# Reading the interface between a minibinder and a DUF4265 protein

The target was a DUF4265 domain-containing protein from Microcoleaceae, possibly a single domain of it. Its site spanned strands, helices and loops, mixing nonpolar side chains with histidines and acidic residues.

Target sequence: MKFKGSIEPNCDGFEELFEAVVSQLAGSETQLAVWLLQNNIDFSLIEPQPIGAESPFPASNSVLAGSSLLIKLDSSNVEKVVQLFTDNDRLGFEILHIEIEAKGFVQFAAYDHFSAVFFGHEISLEMLEALQSREIIEGYQIFDSNEL

Starting minibinder, 93 residues: MKFKVLHENPKYSEEKVEEIREIAEEIIEENDVKLPKDEIVPVIFKRKGKRYVVYAYLDKDGKPKMYLPGEKPIDIVLPGYKISALRLVVNLD

The two are predicted to dock like this:
């Protein structure tokens, strides 16, 4: 799995970062996987599917623990997904991991309660610059192209 | 109880890692938390406008350990543990 870089979000910026990312990535072939600490969030409005025996994601992260749900992410459900994921500070507490795959690669990942956040090539640097100028993120780093 | 810290994140100096450990230990002690076997307890705190996540657990010998997240998800670093529903969230600002 190749990430283009990492993001350092501000602690009050998780929700806006997530919204910007899902809005940019949503499409007919975009999938979002979420890992929950407890199965107490009702995702029925966005029609989740259980993750299959093998992750569609090309890295060892396919062995992540916990409950896993797979959601098709398109323009028709982005607003509902954002509402469900950002309610009651879920991004920092209830949600352990998020991965978003588009075009055969994981384009966004937030691991360990948003402590480690990575982005792929489909994430616009212009979007990240805008988020940084609004102090939603502290910054981002672009990796050497062959390190991940 | 004194925790030993395992971390992969190169952005923290040894002094910063020790500071994070001391704060997390104090949070655990002040909340009278008894670490469960085979479970990882998240300790999440905010201090001086920065948020820290620390995972506290007992190793196979029952000794207290802390893991500071790096680039790999906790599930890969500590296989065989589940994440506890018990978690500590503290604002120190």

Every structure and outcome here came from computation, and none was checked by experiment. Each design made one substitution in the baseline, meaning the best binder up to that point.

## 1. Ile76→Ser

What Ile76→Ser did, basically, was boost predicted binding. In this binder loop, isoleucine had packed against the target's Asn61, whereas serine only grazed Val63. The binder's Tyr55 also gained a hydrogen bond to the backbone of the target's Asp112, so the smaller residue may have let its neighbours settle better. Ser76 joined the baseline.

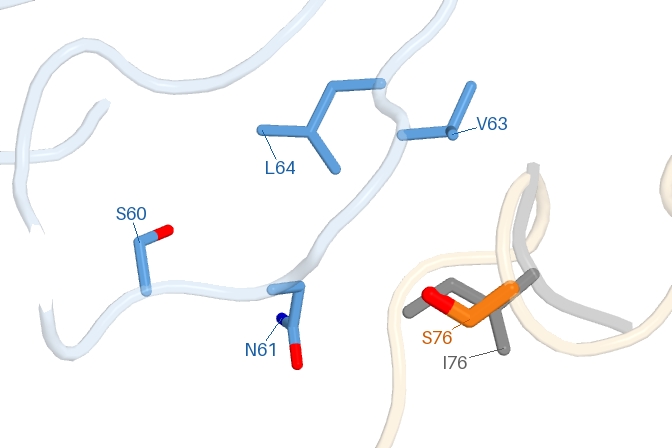
Ile76→Ser near the target's Asn61 and Val63, with the old side chain gray, the new one orange and target residues blue. Only one of the repeated predictions is pictured each time, with dashes for its possible hydrogen bonds; the text goes by what most predictions agree on, which may be fewer bonds.

## 2. Asp75→Ser

Predicted affinity after Asp75→Ser was greatly reduced. This loop aspartate had rested on the target's Leu64 and Ala65, hydrogen-bonding to the Ala65 backbone and to His97. With serine, the complex could not be modelled reliably. Those bonds probably outweighed any repulsion from the target's nearby Asp112, and the baseline kept aspartate.

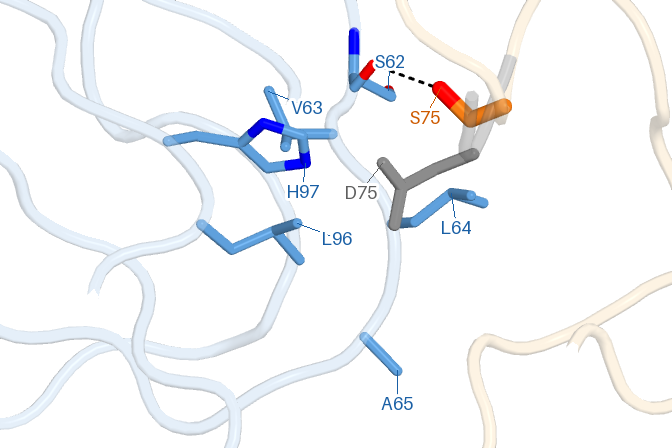
Asp75→Ser beside the target's Leu64, Ala65 and His97.

## 3. Arg87→Met

With Arg87→Met on the binder, predicted binding went up against the baseline. Arginine, on the fifth strand, had lain against the target's Phe93 and formed a salt bridge with Glu94. Methionine gave up the bridge but kept the packing, while the binder's Ile83 gained contact with the target's Leu96. A flexible, nonpolar side chain may have suited this aromatic neighbourhood better. Met87 was carried forward.

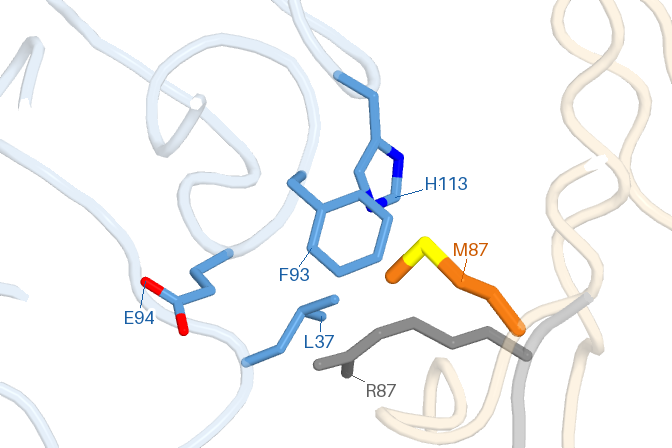
Arg87→Met with the target's Phe93 and Glu94.

## 4. Lys50→Asp

Lys50→Asp made modelled binding deteriorate sharply. Lysine, on the binder's third strand, had formed a salt bridge with the target's Glu138, and the variant had no dependable placement on the target. Reversing the charge presumably turned attraction into repulsion. Lys50 stayed.

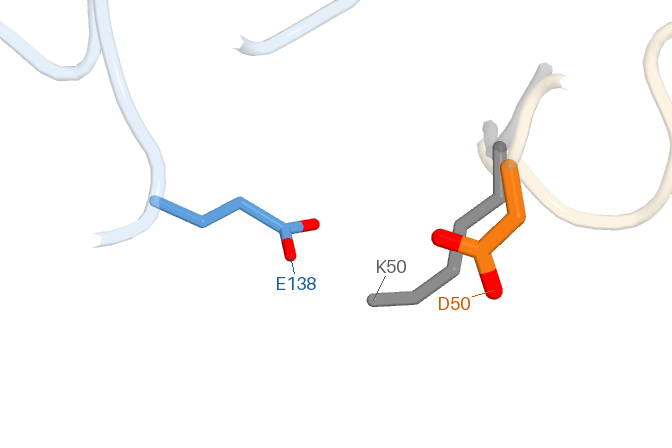
Lys50→Asp opposite the target's Glu138.

## 5. Asp75→Tyr

Asp75→Tyr was predicted to be strongly affinity-reducing. Tyrosine still packed on the target's Leu64 and Ala65, but lost aspartate's hydrogen bonds to His97 and the Ala65 backbone. The binder's Ser76, Ile83 and Ala85 lost contacts too. A bulky ring apparently could not substitute for a compact carboxylate, and it was discarded.

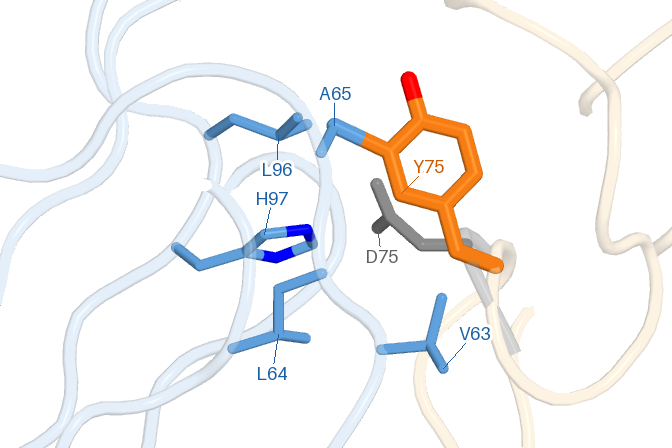
Asp75→Tyr among the target's Leu64, Ala65 and His97.

## 6. Arg51→Leu

Arg51→Leu cut predicted binding severely. From the third strand, arginine had packed against the target's Cys11, Phe14 and Gly92 while hydrogen-bonding to the backbone at Gly92 and His113. The leucine variant yielded no trustworthy complex. Leucine offers nonpolar surface but no side-chain hydrogen-bond donor, which probably mattered here. Arginine remained.

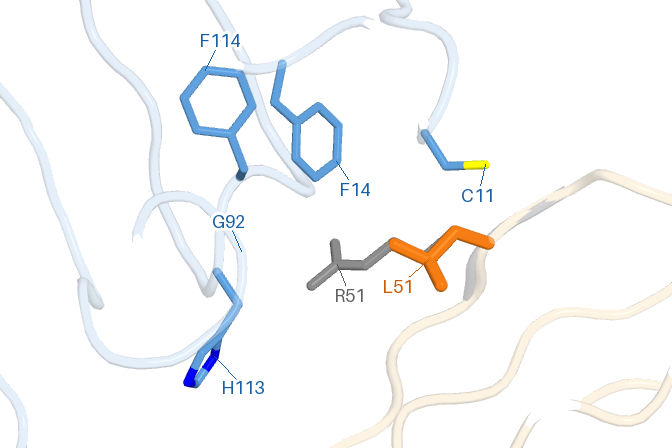
Arg51→Leu, with the variant laid onto the earlier design's pose, near the target's Cys11, Phe14, Gly92 and His113.

## 7. Pro42→Thr

Computed affinity after Pro42→Thr improved. Proline, on the second strand, had packed on the target's His113, which threonine only brushed. The binder's Tyr55 left His113 and gained a hydrogen bond to the target's Asp112, while the binder's Val53 took up packing on His113.

Elsewhere, the binder's Lys11 gained a hydrogen bond to the target's Ser115 backbone, and Asp75 stopped packing on the target's His97. Threonine generally suits strands better than proline does, so the benefit may have been indirect. Thr42 entered the baseline.

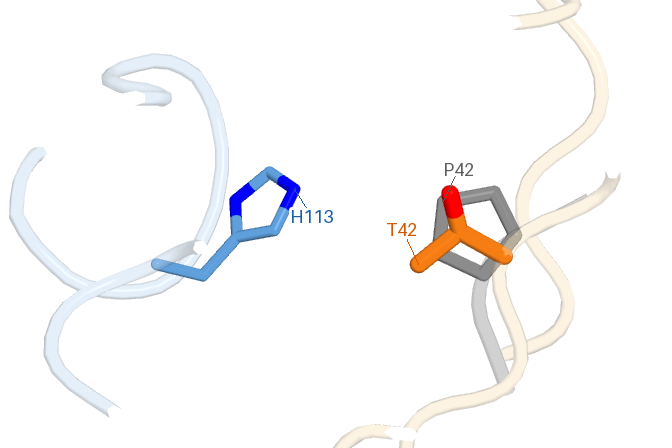
Pro42→Thr next to the target's His113.

## 8. Lys60→Glu

With Lys60→Glu, predicted binding was essentially flat against the baseline. Neither residue at this binder loop position touched the target consistently, which may explain why charge reversal mattered so little. The binder's Pro73 and Ser76 lost contacts with the target's Ser62 and Val63, at no clear cost. The substitution was not adopted.

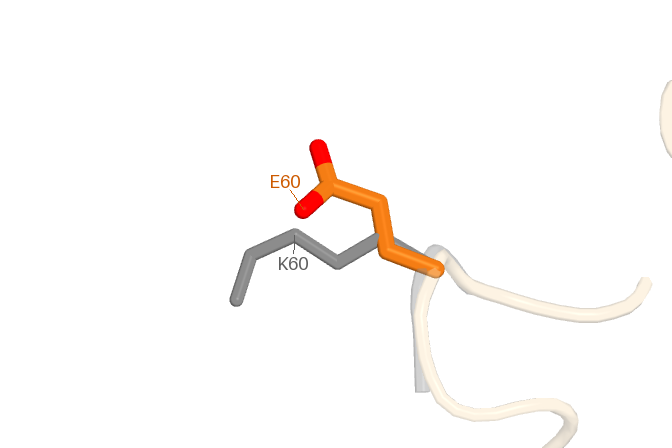
Lys60→Glu, with no target residue close enough to be drawn.

## 9. Pro73→Tyr

Modelled binding deteriorated with Pro73→Tyr. The loop proline had nestled against the target's Ser62, Leu64 and Tyr111. Tyrosine retained Leu64 and Tyr111 but lost Ser62, and the binder's Ser76 lost its hydrogen bond to the target's Val63 backbone. Similar losses had been harmless in design 8, so proline's compact shape or rigidity seemed the likelier explanation. Pro73 was retained.

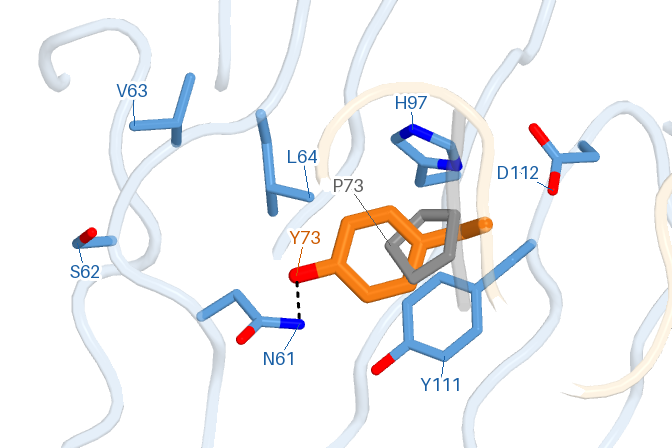
Pro73→Tyr beside the target's Ser62, Leu64 and Tyr111.

## 10. Glu71→Gln

Glu71→Gln came out as affinity-enhancing in the prediction. The loop glutamate had just skimmed the target's Phe118, and glutamine lightly touched Tyr111, Ala116 and Phe118. Such faint contacts did not explain the gain, although a neutral amide may be easier to accommodate beside this largely nonpolar patch. Gln71 became part of the baseline.

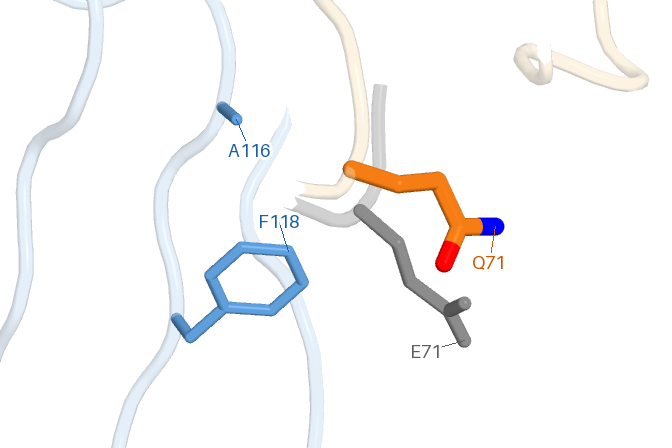
Glu71→Gln near the target's Ala116 and Phe118.

## 11. Ile74→Val

Ile74→Val basically left predicted binding as it was. Valine lost isoleucine's packing against the target's Asp112, but the hydrogen bond from this loop position's backbone to Asp112 survived. The main chain therefore seemed more important than the extra methylene group. The baseline kept isoleucine.

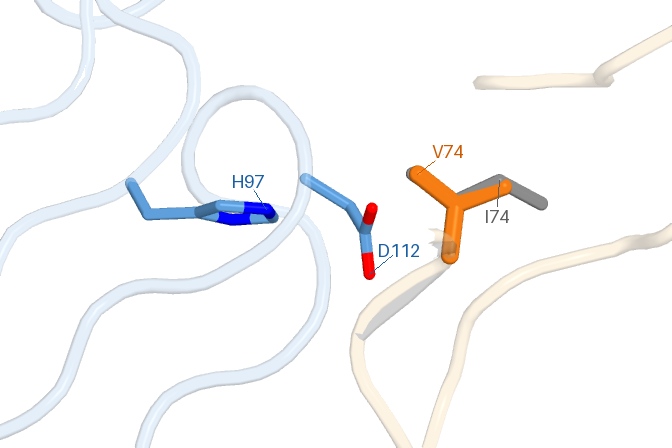
Ile74→Val with the target's His97 and Asp112.

## 12. Arg51→His

Expected affinity after Arg51→His was reduced. Histidine preserved the packing on the target's Cys11, Phe14 and Gly92 and the hydrogen bond to the His113 backbone, but lost the bond to Gly92. Together with the steeper fall for leucine, this suggested that histidine's shorter polar side chain could do only part of arginine's job. It was not kept.

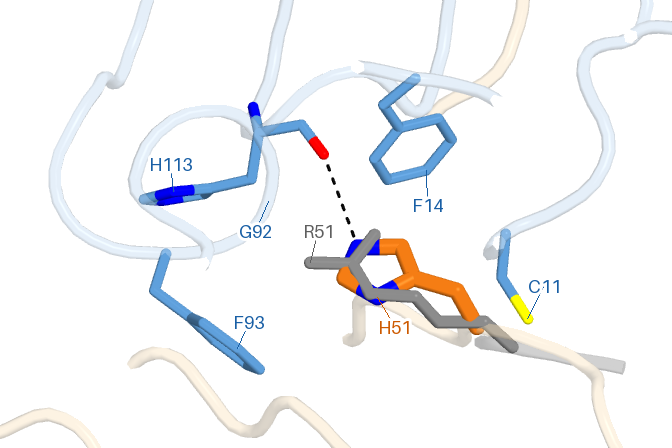
Arg51→His among the target's Cys11, Phe14, Gly92 and His113.

## 13. Pro69→Leu

With Pro69→Leu on the binder, predicted binding fell far below the baseline. Leucine packed on the target's Asp112 and Ser115 just as proline had, and the binder's Gln71 even gained packing on the target's Phe118. The contacts did not account for the drop, though proline may have held the loop in shape. Pro69 stayed.

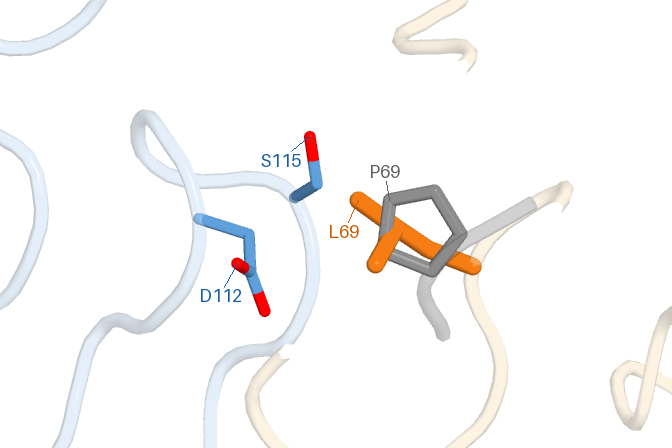
Pro69→Leu against the target's Asp112 and Ser115.

## 14. Tyr55→Ser

Tyr55→Ser weakened modelled binding. Tyrosine had extended from the third strand to pack on the target's Asp112 and hydrogen-bond to it. Serine also carries a hydroxyl but was probably too short, and it made no lasting contact. New packing by the binder's Ala85 and Met87 did not compensate, so tyrosine was retained.

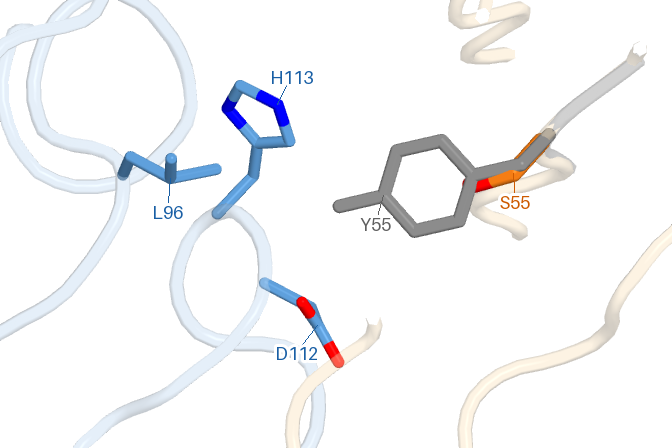
Tyr55→Ser near the target's Asp112 and His113.

## 15. Asp75→Ala

Asp75→Ala was predicted to be affinity-reducing. Alanine kept the packing on the target's Leu64 but could not hydrogen-bond to His97. Serine and tyrosine had also fared worse than aspartate, against earlier baselines, which pointed to the carboxylate as the useful feature. Asp75 remained.

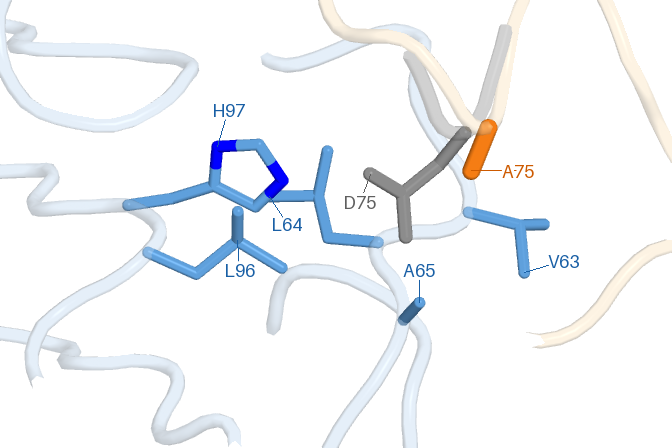
Asp75→Ala beside the target's Leu64 and His97.

## The best design

Design 10 was the best overall, combining Pro42→Thr, Glu71→Gln, Ile76→Ser and Arg87→Met. Its predicted binding was far better than the starting binder's, and its interface was modelled with confidence.

Final sequence: MKFKVLHENPKYSEEKVEEIREIAEEIIEENDVKLPKDEIVTVIFKRKGKRYVVYAYLDKDGKPKMYLPGQKPIDSVLPGYKISALMLVVNLD

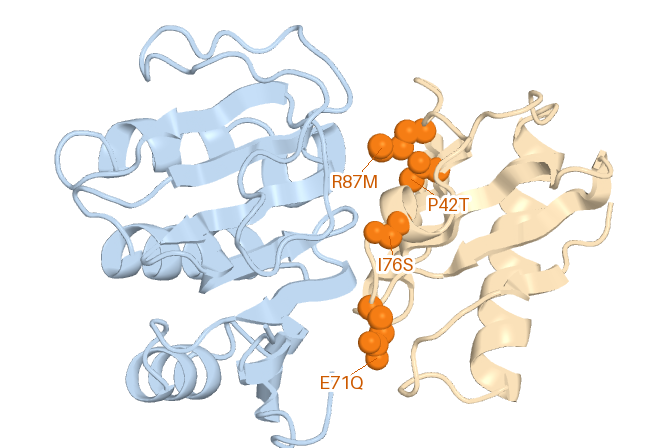
The whole final complex, with the target pale blue, the binder pale orange and side chains that differ from the start as orange spheres.

## What this target wants from a binder

The predictions favored a long, hydrogen-bond-donating arginine at binder position 51, reaching the target's Gly92 and His113 backbone, and a positive Lys50 opposite Glu138. They also favored the binder's Asp75 as a partner for the target's His97, and its Tyr55 for the target's Asp112. In the binder loop, prolines were preferred at 69 and 73, while position 74 appeared to work mainly through its backbone.

Around this core, the binder's Lys11 and Lys46 paired with the target's Glu8 and Asp12. Its Ile44, Val53, Ile83 and Val89 supplied nonpolar packing, although none of these positions was varied.

The predicted gains came at the margins, from a small polar residue at 76, threonine at 42 and uncharged side chains at 71 and 87. The predictions argued against an acid at 50, larger residues in place of the loop prolines, and the loss of hydrogen-bonding groups or reach at 51, 55 and 75.